Our target is an SRPBCC domain-containing protein from Sporosarcina: MKTNSKSILIKKDLETVWNAIANDEVFSIWYAPGSKWNIPIFKAGEQATFTLMPSSYNDLKKEESMTMKFTIKEVVQNQKISYYWDSNQILFSIELSSEPDGTRVEFNQEGFAYSLANLNAYLENQELPYS

Our starting binder is this nanobody: QVQLVESGGGSVQAGGSLRLSCVASGDDFFGFPKGWFRQAPGKEREGVAALHPLLDMIYYADSVKGRFTVSLDNAKNTVYLQMNSLKPEDTALYYCAAGADLFFLKLSPESFKYWGQGTQVTVSA

Folding the sequences together gives this model.
Amino acid sequence: MKTNSKSILIKKDLETVWNAIANDEVFSIWYAPGSKWNIPIFKAGEQATFTLMPSSYNDLKKEESMTMKFTIKEVVQNQKISYYWDSNQILFSIELSSEPDGTRVEFNQEGFAYSLANLNAYLENQELPYS
Amino acid sequence: QVQLVESGGGSVQAGGSLRLSCVASGDDFFGFPKGWFRQAPGKEREGVAALHPLLDMIYYADSVKGRFTVSLDNAKNTVYLQMNSLKPEDTALYYCAAGADLFFLKLSPESFKYWGQGTQVTVSA
């Protein structure tokens, strides 16, 4: 499939891709550059926070920011992280699977195509296309 | 695979009101930013109003602020545009739109992937 906003195939092994997700500093780099995840403990029941900052890709004013709170639902090493947004209970998940040519990274929803492209570029030591 | 169908357009006298509706169907509609754009003859498509249901953010063009209200009914998968105190300058083809990315979005046509066919609003002096 040439276009898929839910997933991307990355030419890296499972563990390499997982380490870019299961580290909040690295997750922050590619997910929405300039914005920040704070996930002190990657474990079910723990809190994760995401702070959206102004960028060329949103209409936040200078000095504005939005902090969102999530609760981690599941972490399966090299396989899956899921978390729900505390305010509305919407579930987000990222799943990894092996394919002959790499690791498929799949979100449970559309709307992460830019983030997935950034993850691939990060892992290939290339400039992020959407920063 | 998101389809958007607008309704509620029509002709109205200046000072009047109209309510536009946009019913969404298809995969993964919930959570996407939704918005209204308009295009008058000879002009470029411009953003009117948008909301981001996950971020609780609502945007309005300066020209409609205070007169137009965008809202969402999740149960009906419907986004609304309530237009009050209409002016002849509001005459345009109004489009419903939905975004393609949850965090990389601004009120501009290039940030939206899914579009309705448009509904005409005509405001007489």
């Amino acid at each position: 499939m040439k276009t898929n906003s839910k997933s991307i195939l990355i030419k890296k092994d499972l563990e390499t891709v997982w380490n870019a997700i299961a580290n909040d500093e690295v997750f922050s780099i590619w997910y929405a550059p300039g914005s920040k995840w704070n996930i002190p403990i990657f474990k079910a029941g723990e809190q994760a926070t995401f702070t959206l900052m102004p960028s060329s890709y949103n209409d936040l004013k200078k000095e504005e920011s939005m902090t969102m709170k999530f609760t981690i639902k599941e972490v399966v090493q090299n396989q899956k992280i899921s978390y729900y947004w505390d305010s509305n209970q919407i579930l987000f998940s990222i799943e990894l699977s092996s394919e002959p040519d790499g690791t498929r990274v799949e979100f449970n929803q559309e709307g992460f195509a830019y983030s997935l492209a950034n993850l691939n570029a990060y892992l290939e030591n290339q400039e992020l296309p959407y920063s | 695979q998101v389809q958007l169908v607008e309704s509620g357009g029509g002709s109205v006298q200046a000072g009047g009101s109209l309510r536009l509706s946009c019913v969404a169907s298809g995969d993964d509609f919930f959570g996407f930013p939704k918005g209204w754009f308009r295009q008058a003859p000879g002009k470029e498509r411009e953003g009117v109003a948008a909301l981001h249901p996950l971020l609780d953010m609502i945007y309005y063009a300066d020209s409609v602020k205070g007169r137009f209200t965008v809202s969402l009914d999740n149960a009906k998968n419907t986004v609304y545009l309530q237009m009050n105190s209409l002016k002849p300058e509001d005459t345009a083809l109004y489009y419903c739109a939905a975004g393609a990315d949850l965090f990389f979005l601004k009120l501009s046509p290039e940030s939206f992937k899914y579009w309705g066919q448009g509904t005409q609003v005509t405001v007489s002096a």

The site is rich in aromatic and aliphatic side chains, including the target's Y31, F50, M66, M68, W85, I90, F112 and Y114. Its loops also offer backbone groups and acids, at Y57 to D59 and at E110 and G111. The nanobody's CDR1 lies near target E110 and I90, CDR2 covers W85 and the methionines, and CDR3 runs from G111 across to D59.

Every structure and binding effect you will see is computed, with nothing measured. Numbering is sequential along each chain, rather than by an antibody scheme. Swaps are always in the binder, and each variant is compared with the reference, our best design so far.

We begin with F30Y, F32R and K113D, following which the complex is predicted to be much more stable. Binder residue 30 still rests on target I90. R32 forms a salt bridge with target E110, where phenylalanine only packed, and D113 pairs with target K2, where lysine had no steady partner. Matching charges plausibly helps, though we cannot divide the credit. This variant becomes the reference.

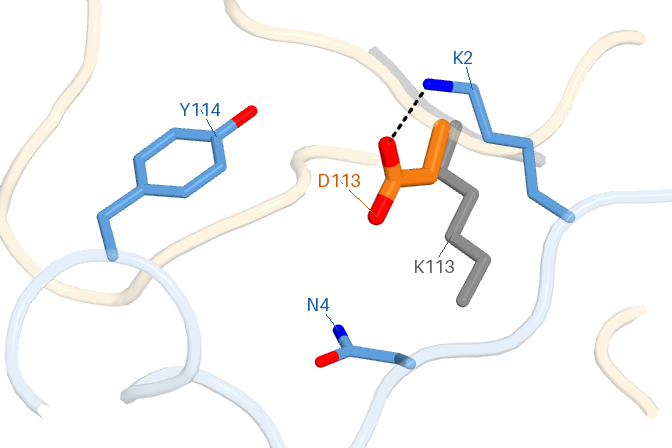
K113D near target K2, N4 and Y114, with the old side chain gray, the new one orange and target residues blue, as in all the close-ups. Throughout, dashed lines are the polar contacts of just the one model drawn; the description keeps to bonds found in a majority of the models.

Per the model, A100Q probably lowers affinity for the target. Alanine packs on target Y114, and glutamine adds a hydrogen bond to it. But the backbone of binder E110 loses its own bond to that tyrosine, so the gain may be only an exchange. We keep the reference.

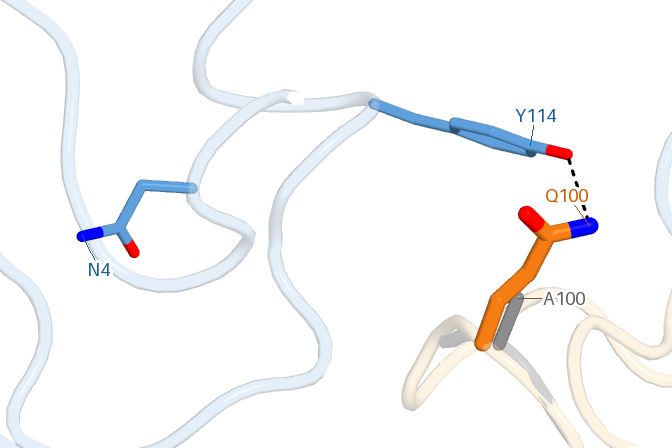
A100Q with target N4 and Y114.

Together, D101Y, L102K, L105E and D113Y make predicted binding far weaker, and the pose shifts. Binder residue 101 leaves target Y114 for the area around I90, and K102 gives up leucine's packing on target F92. E105 loses the backbone hydrogen bond to target Y57, and Y113 cannot form the salt bridge with target K2. Any of these could contribute.

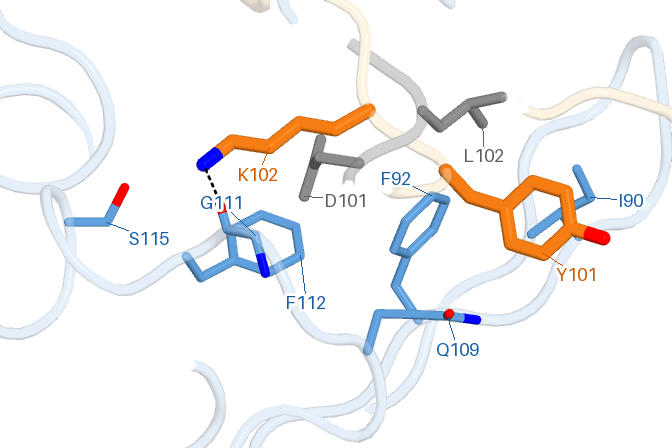
D101Y and L102K near target I90, F92, G111 and F112, with the old binder laid onto the new pose.

Following F104W, the modelled complex is less stable. Tryptophan retains phenylalanine's contacts with target Y57, Y114 and Y130 and also reaches A32 and P33, while binder D113 stops packing on target K2. The contacts don't clearly explain this result, but a larger footprint is no guarantee of improvement.

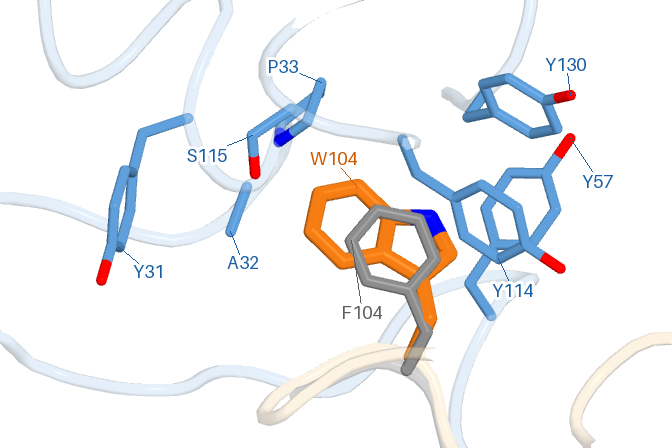
F104W among target A32, P33, Y57, Y114 and Y130.

Per the model, combining M57T, A100N, F104W and K106I probably lowers affinity sharply. In the reference, these positions touch target M66, Y114 and the stretch from Y57 to D59. The variant cannot be placed on the target with any confidence, so we have no new contacts to interpret.

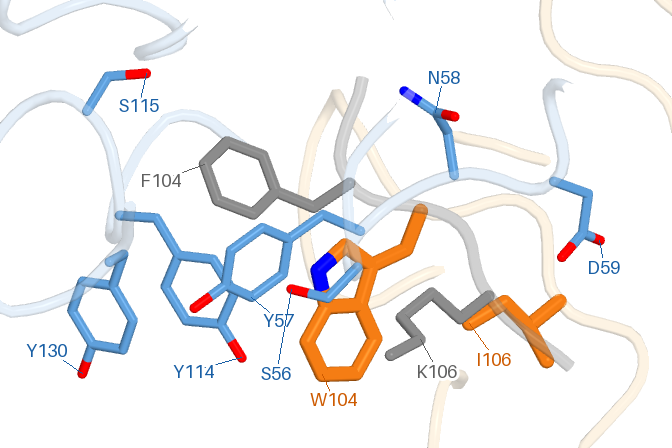
F104W and K106I with target Y57, N58, D59, Y114 and Y130.

L102F makes predicted binding stronger. Like leucine, phenylalanine packs on target F92 and F112 and shares a backbone hydrogen bond with G111, but it also reaches W85. The ring seems to fill this aromatic patch better. Nearby, binder F103 gains packing on target A32 and F112, and binder K106 forms a salt bridge with target D59. This is our new reference.

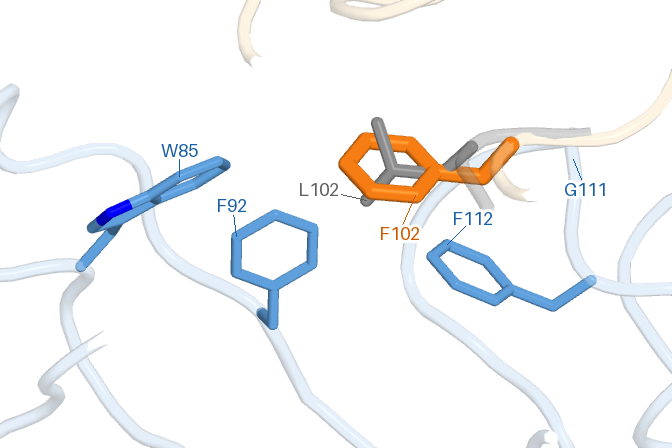
L102F with target W85, F92, G111 and F112.

Following L54M, the complex is computed to be much less stable. Methionine keeps leucine's contacts with target W85 and I90 and extends to F92. However, binder F102 loses target W85, and binder F29 comes off target E110 and G111. Perhaps the longer chain intrudes on the space F102 uses, so L54 stays.

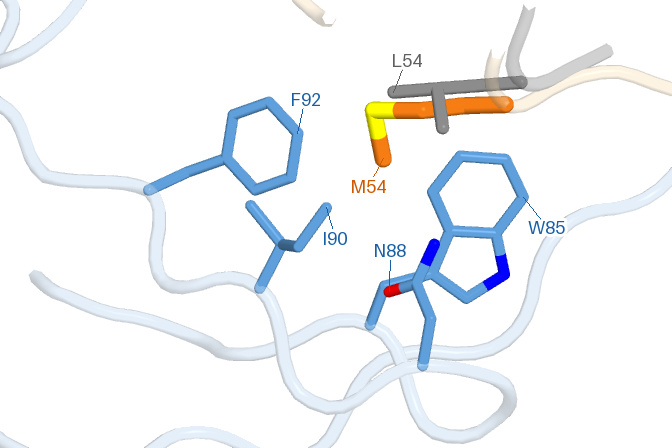
L54M with target W85, N88, I90 and F92.

Per the model, D101R, F104Y and L105F together probably reduce affinity greatly. Binder Y104 still packs on target Y57 and Y114, and F105 keeps the backbone bond to Y57 while adding one to D59. R101 hydrogen-bonds to target Y114, where aspartate packed. The conspicuous losses are in CDR1, where F29 lifts away and R32 loses its salt bridge with target E110.

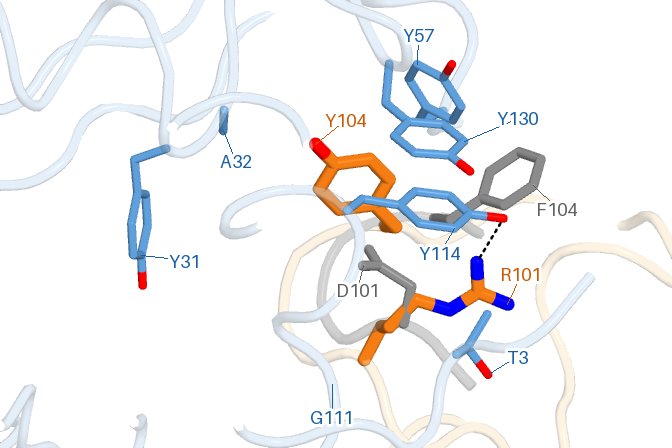
F104Y and D101R with target Y57, G111, Y114 and Y130.

A100K, F104Y and L105F, taken together, make expected binding far weaker. K100 packs on target Y114, whereas alanine only grazes G111, and positions 104 and 105 keep their partners. Yet binder F102 loses target W85, and the salt bridge from binder K106 to target D59 breaks. We cannot assign those losses to one swap.

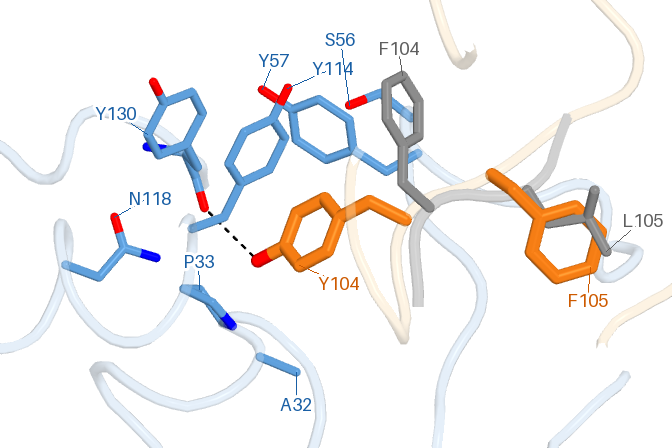
F104Y and L105F with target S56, Y57, Y114 and Y130.

Following D101R alone, the predicted complex is much less stable. Arginine trades aspartate's packing on target Y114 for a hydrogen bond and settles against G111. Again binder F29 leaves target E110 and G111, and binder R32 loses its salt bridge. So this swap is sufficient to disturb CDR1, possibly by bringing a long, positive side chain to the loop that CDR1 holds.

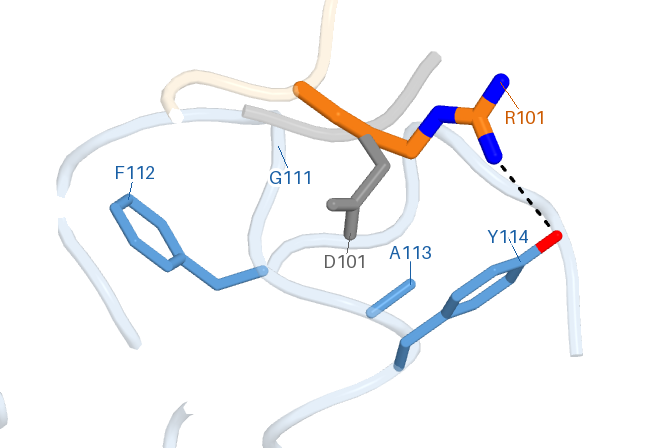
D101R with target G111, F112, A113 and Y114.

Per the model, F103M probably lowers affinity a great deal. Phenylalanine sits among target Y31, A32, F50, L52 and F112, while methionine ends up against Y57 and Y114 instead. The pose shifts, and binder L54 and L55 both lose target W85. I infer that this ring anchors the nanobody in a way that a flexible chain cannot.

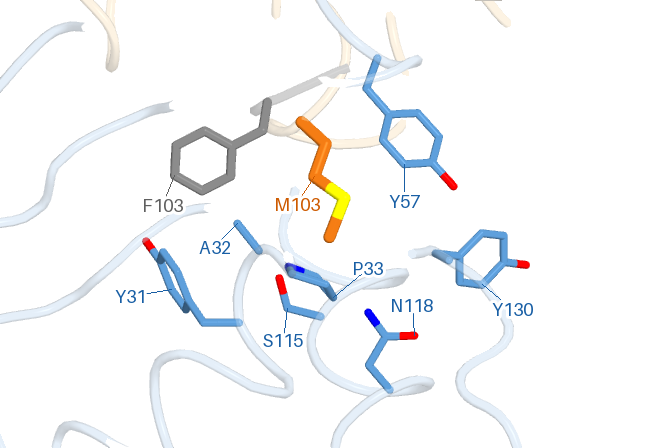
F103M with target Y31, A32, Y57 and Y130.

The set L54Y, L55V and F104R makes modelled binding much weaker. Y54 keeps leucine's partners, target W85 and I90, but the shorter V55 no longer reaches target M68. R104 stays against target Y57 and Y114 and bonds to the backbone of Y130, while binder F103 loses target A32. Looser hydrophobic packing and a charge among aromatic rings may both count against it.

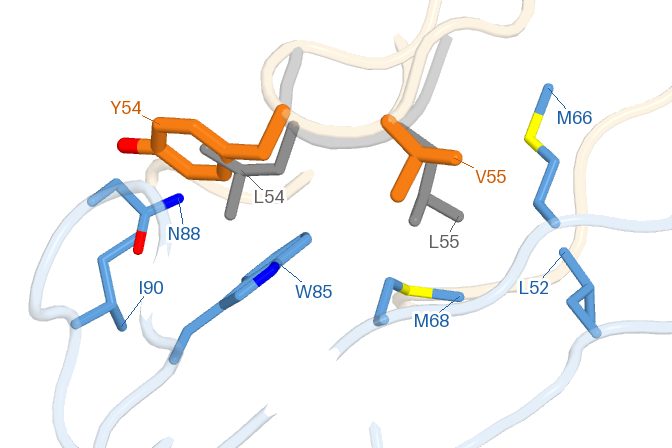
L55V and L54Y with target M66, M68, W85 and I90.

Following F29T, Y30S, D101S and F104Y, the complex is expected to be far less stable. The small CDR1 side chains give up the packing of F29 on target E110 and G111, and of Y30 on target I90. Binder positions 101 and 104 keep their partners, but K106 loses its salt bridge with target D59. Lost aromatic surface is one plausible cause.

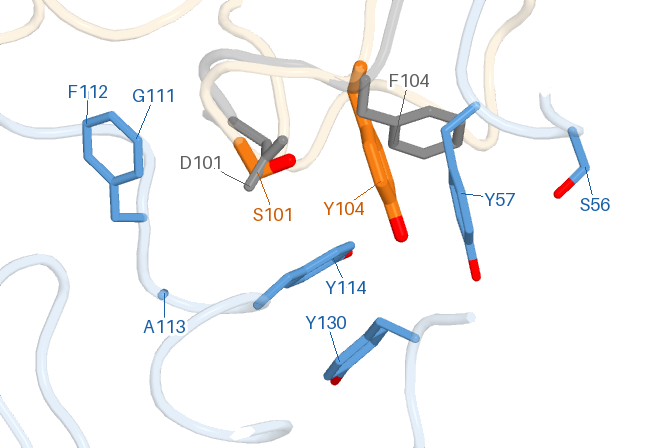
F104Y and D101S with target Y57, Y114 and Y130.

Per the model, F29S, D101E, F102L and S108T together probably lower affinity substantially. E101 reaches the backbone of target A113 and Y114, making hydrogen bonds that the reference's aspartate lacks. But S29 exchanges packing on target E110 and G111 for a hydrogen bond to Q109, L102 falls short of target W85, and binder F103 loses much of its pocket. Position 108 has no steady contact either way. The packing losses seem to outweigh the new bonds, and the reference stands.

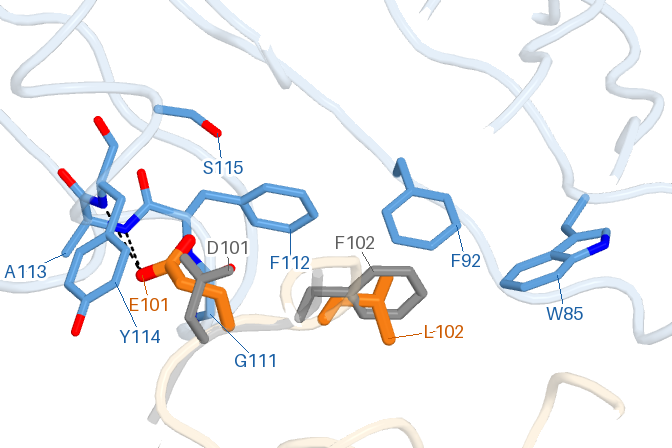
D101E and F102L with target W85, F92, F112, A113 and Y114.

D28T, A100K, D101E and L105F together make predicted binding stronger. E101 again bonds to the backbone of target A113 and Y114 and packs on F112, this time with the binder's F29 and F102 retained. F105 preserves leucine's backbone bond to target Y57, while T28 and K100 only brush the target. Glutamate's extra reach is an attractive explanation, but no variant isolates it. All four swaps enter the reference.

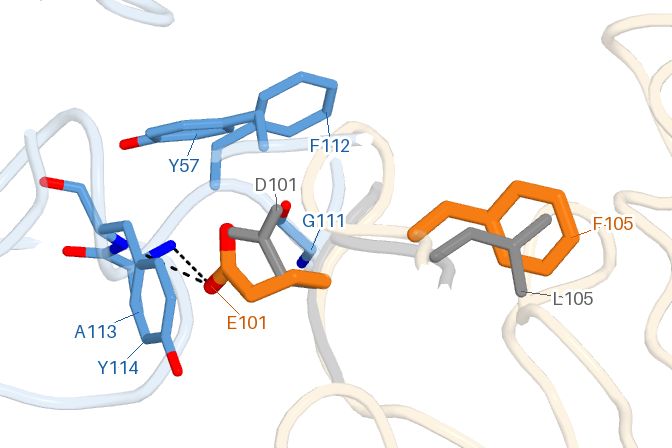
D101E and L105F with target Y57, F112, A113 and Y114.

Following F105K, the computed complex is much less stable. Lysine packs on target S56, and the backbone hydrogen bond to Y57 disappears. Binder M57 also loses target L52, and binder F29 loses target G111. Although that bond belongs to the main chain, the side chain apparently helps position it.

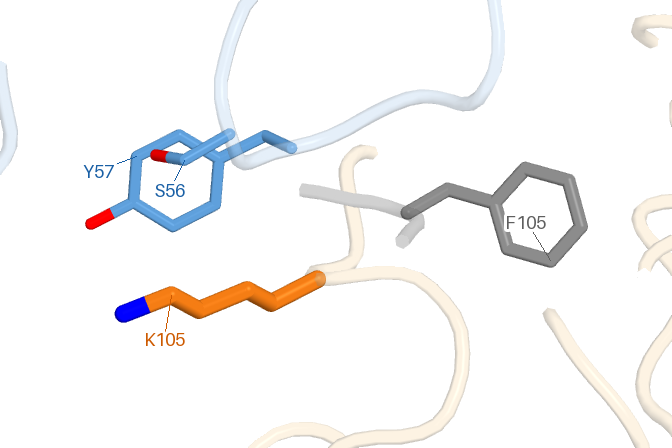
F105K with target S56 and Y57.

Per the model, Y30R, Y59I, F103Y and F105M together probably lower affinity severely. Binder residue 30 has no steady contact before or after, and M105 keeps the backbone bond to target Y57. I59 loses tyrosine's hydrogen bond to the backbone of target D59. Y103 retains target Y31 and A32 but loses F50, L52, M68 and F112. Its hydroxyl may suit that greasy pocket poorly, though the other swaps could share the blame.

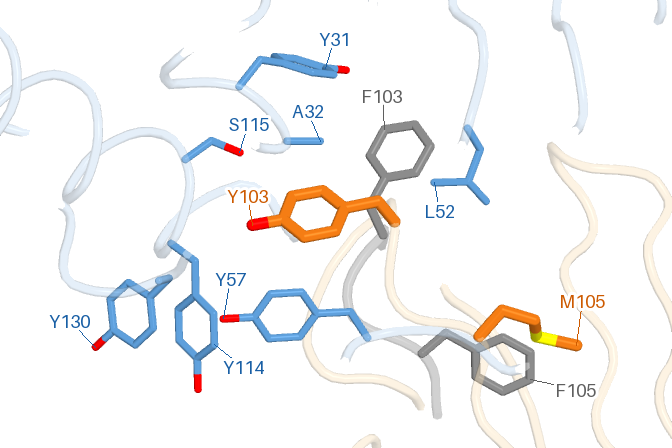
F103Y and F105M with target Y31, A32, L52 and Y57.

The best design therefore carries D28T, F30Y, F32R, A100K, D101E, L102F, L105F and K113D. It is predicted to bind far more strongly than the start, and its interface is modelled with confidence.

Here is its sequence: QVQLVESGGGSVQAGGSLRLSCVASGDTFYGRPKGWFRQAPGKEREGVAALHPLLDMIYYADSVKGRFTVSLDNAKNTVYLQMNSLKPEDTALYYCAAGKEFFFFKLSPESFDYWGQGTQVTVSA

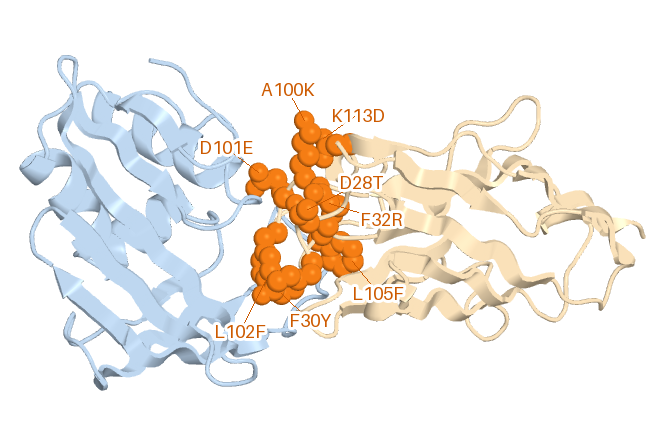
The whole final complex, with the target pale blue, the binder pale orange and side chains that differ from the start as orange spheres.

So what does this target want? The predictions favor an aromatic core in the binder's CDR3: F103 in the pocket around target Y31, F50 and F112, F102 reaching target W85, and F104 against target Y57 and Y114. Beside it, they favor leucines at binder 54 and 55, covering target W85, I90 and the methionines.

Around that core, the favored design has F29 on target E110 and G111, with salt bridges from binder R32 to target E110 and from binder K106 to target D59. An acid at binder 101, glutamate in the best design, meets the backbone of target A113 and Y114. A hydrophobic residue at binder 105 accompanies the backbone bond to target Y57.

As single swaps, the predictions disfavor methionine at binder 54 or 103, glutamine at 100, arginine at 101, tryptophan at 104 and lysine at 105. Several of these add contacts locally while losing others elsewhere, so judge each swap by what happens across the whole interface.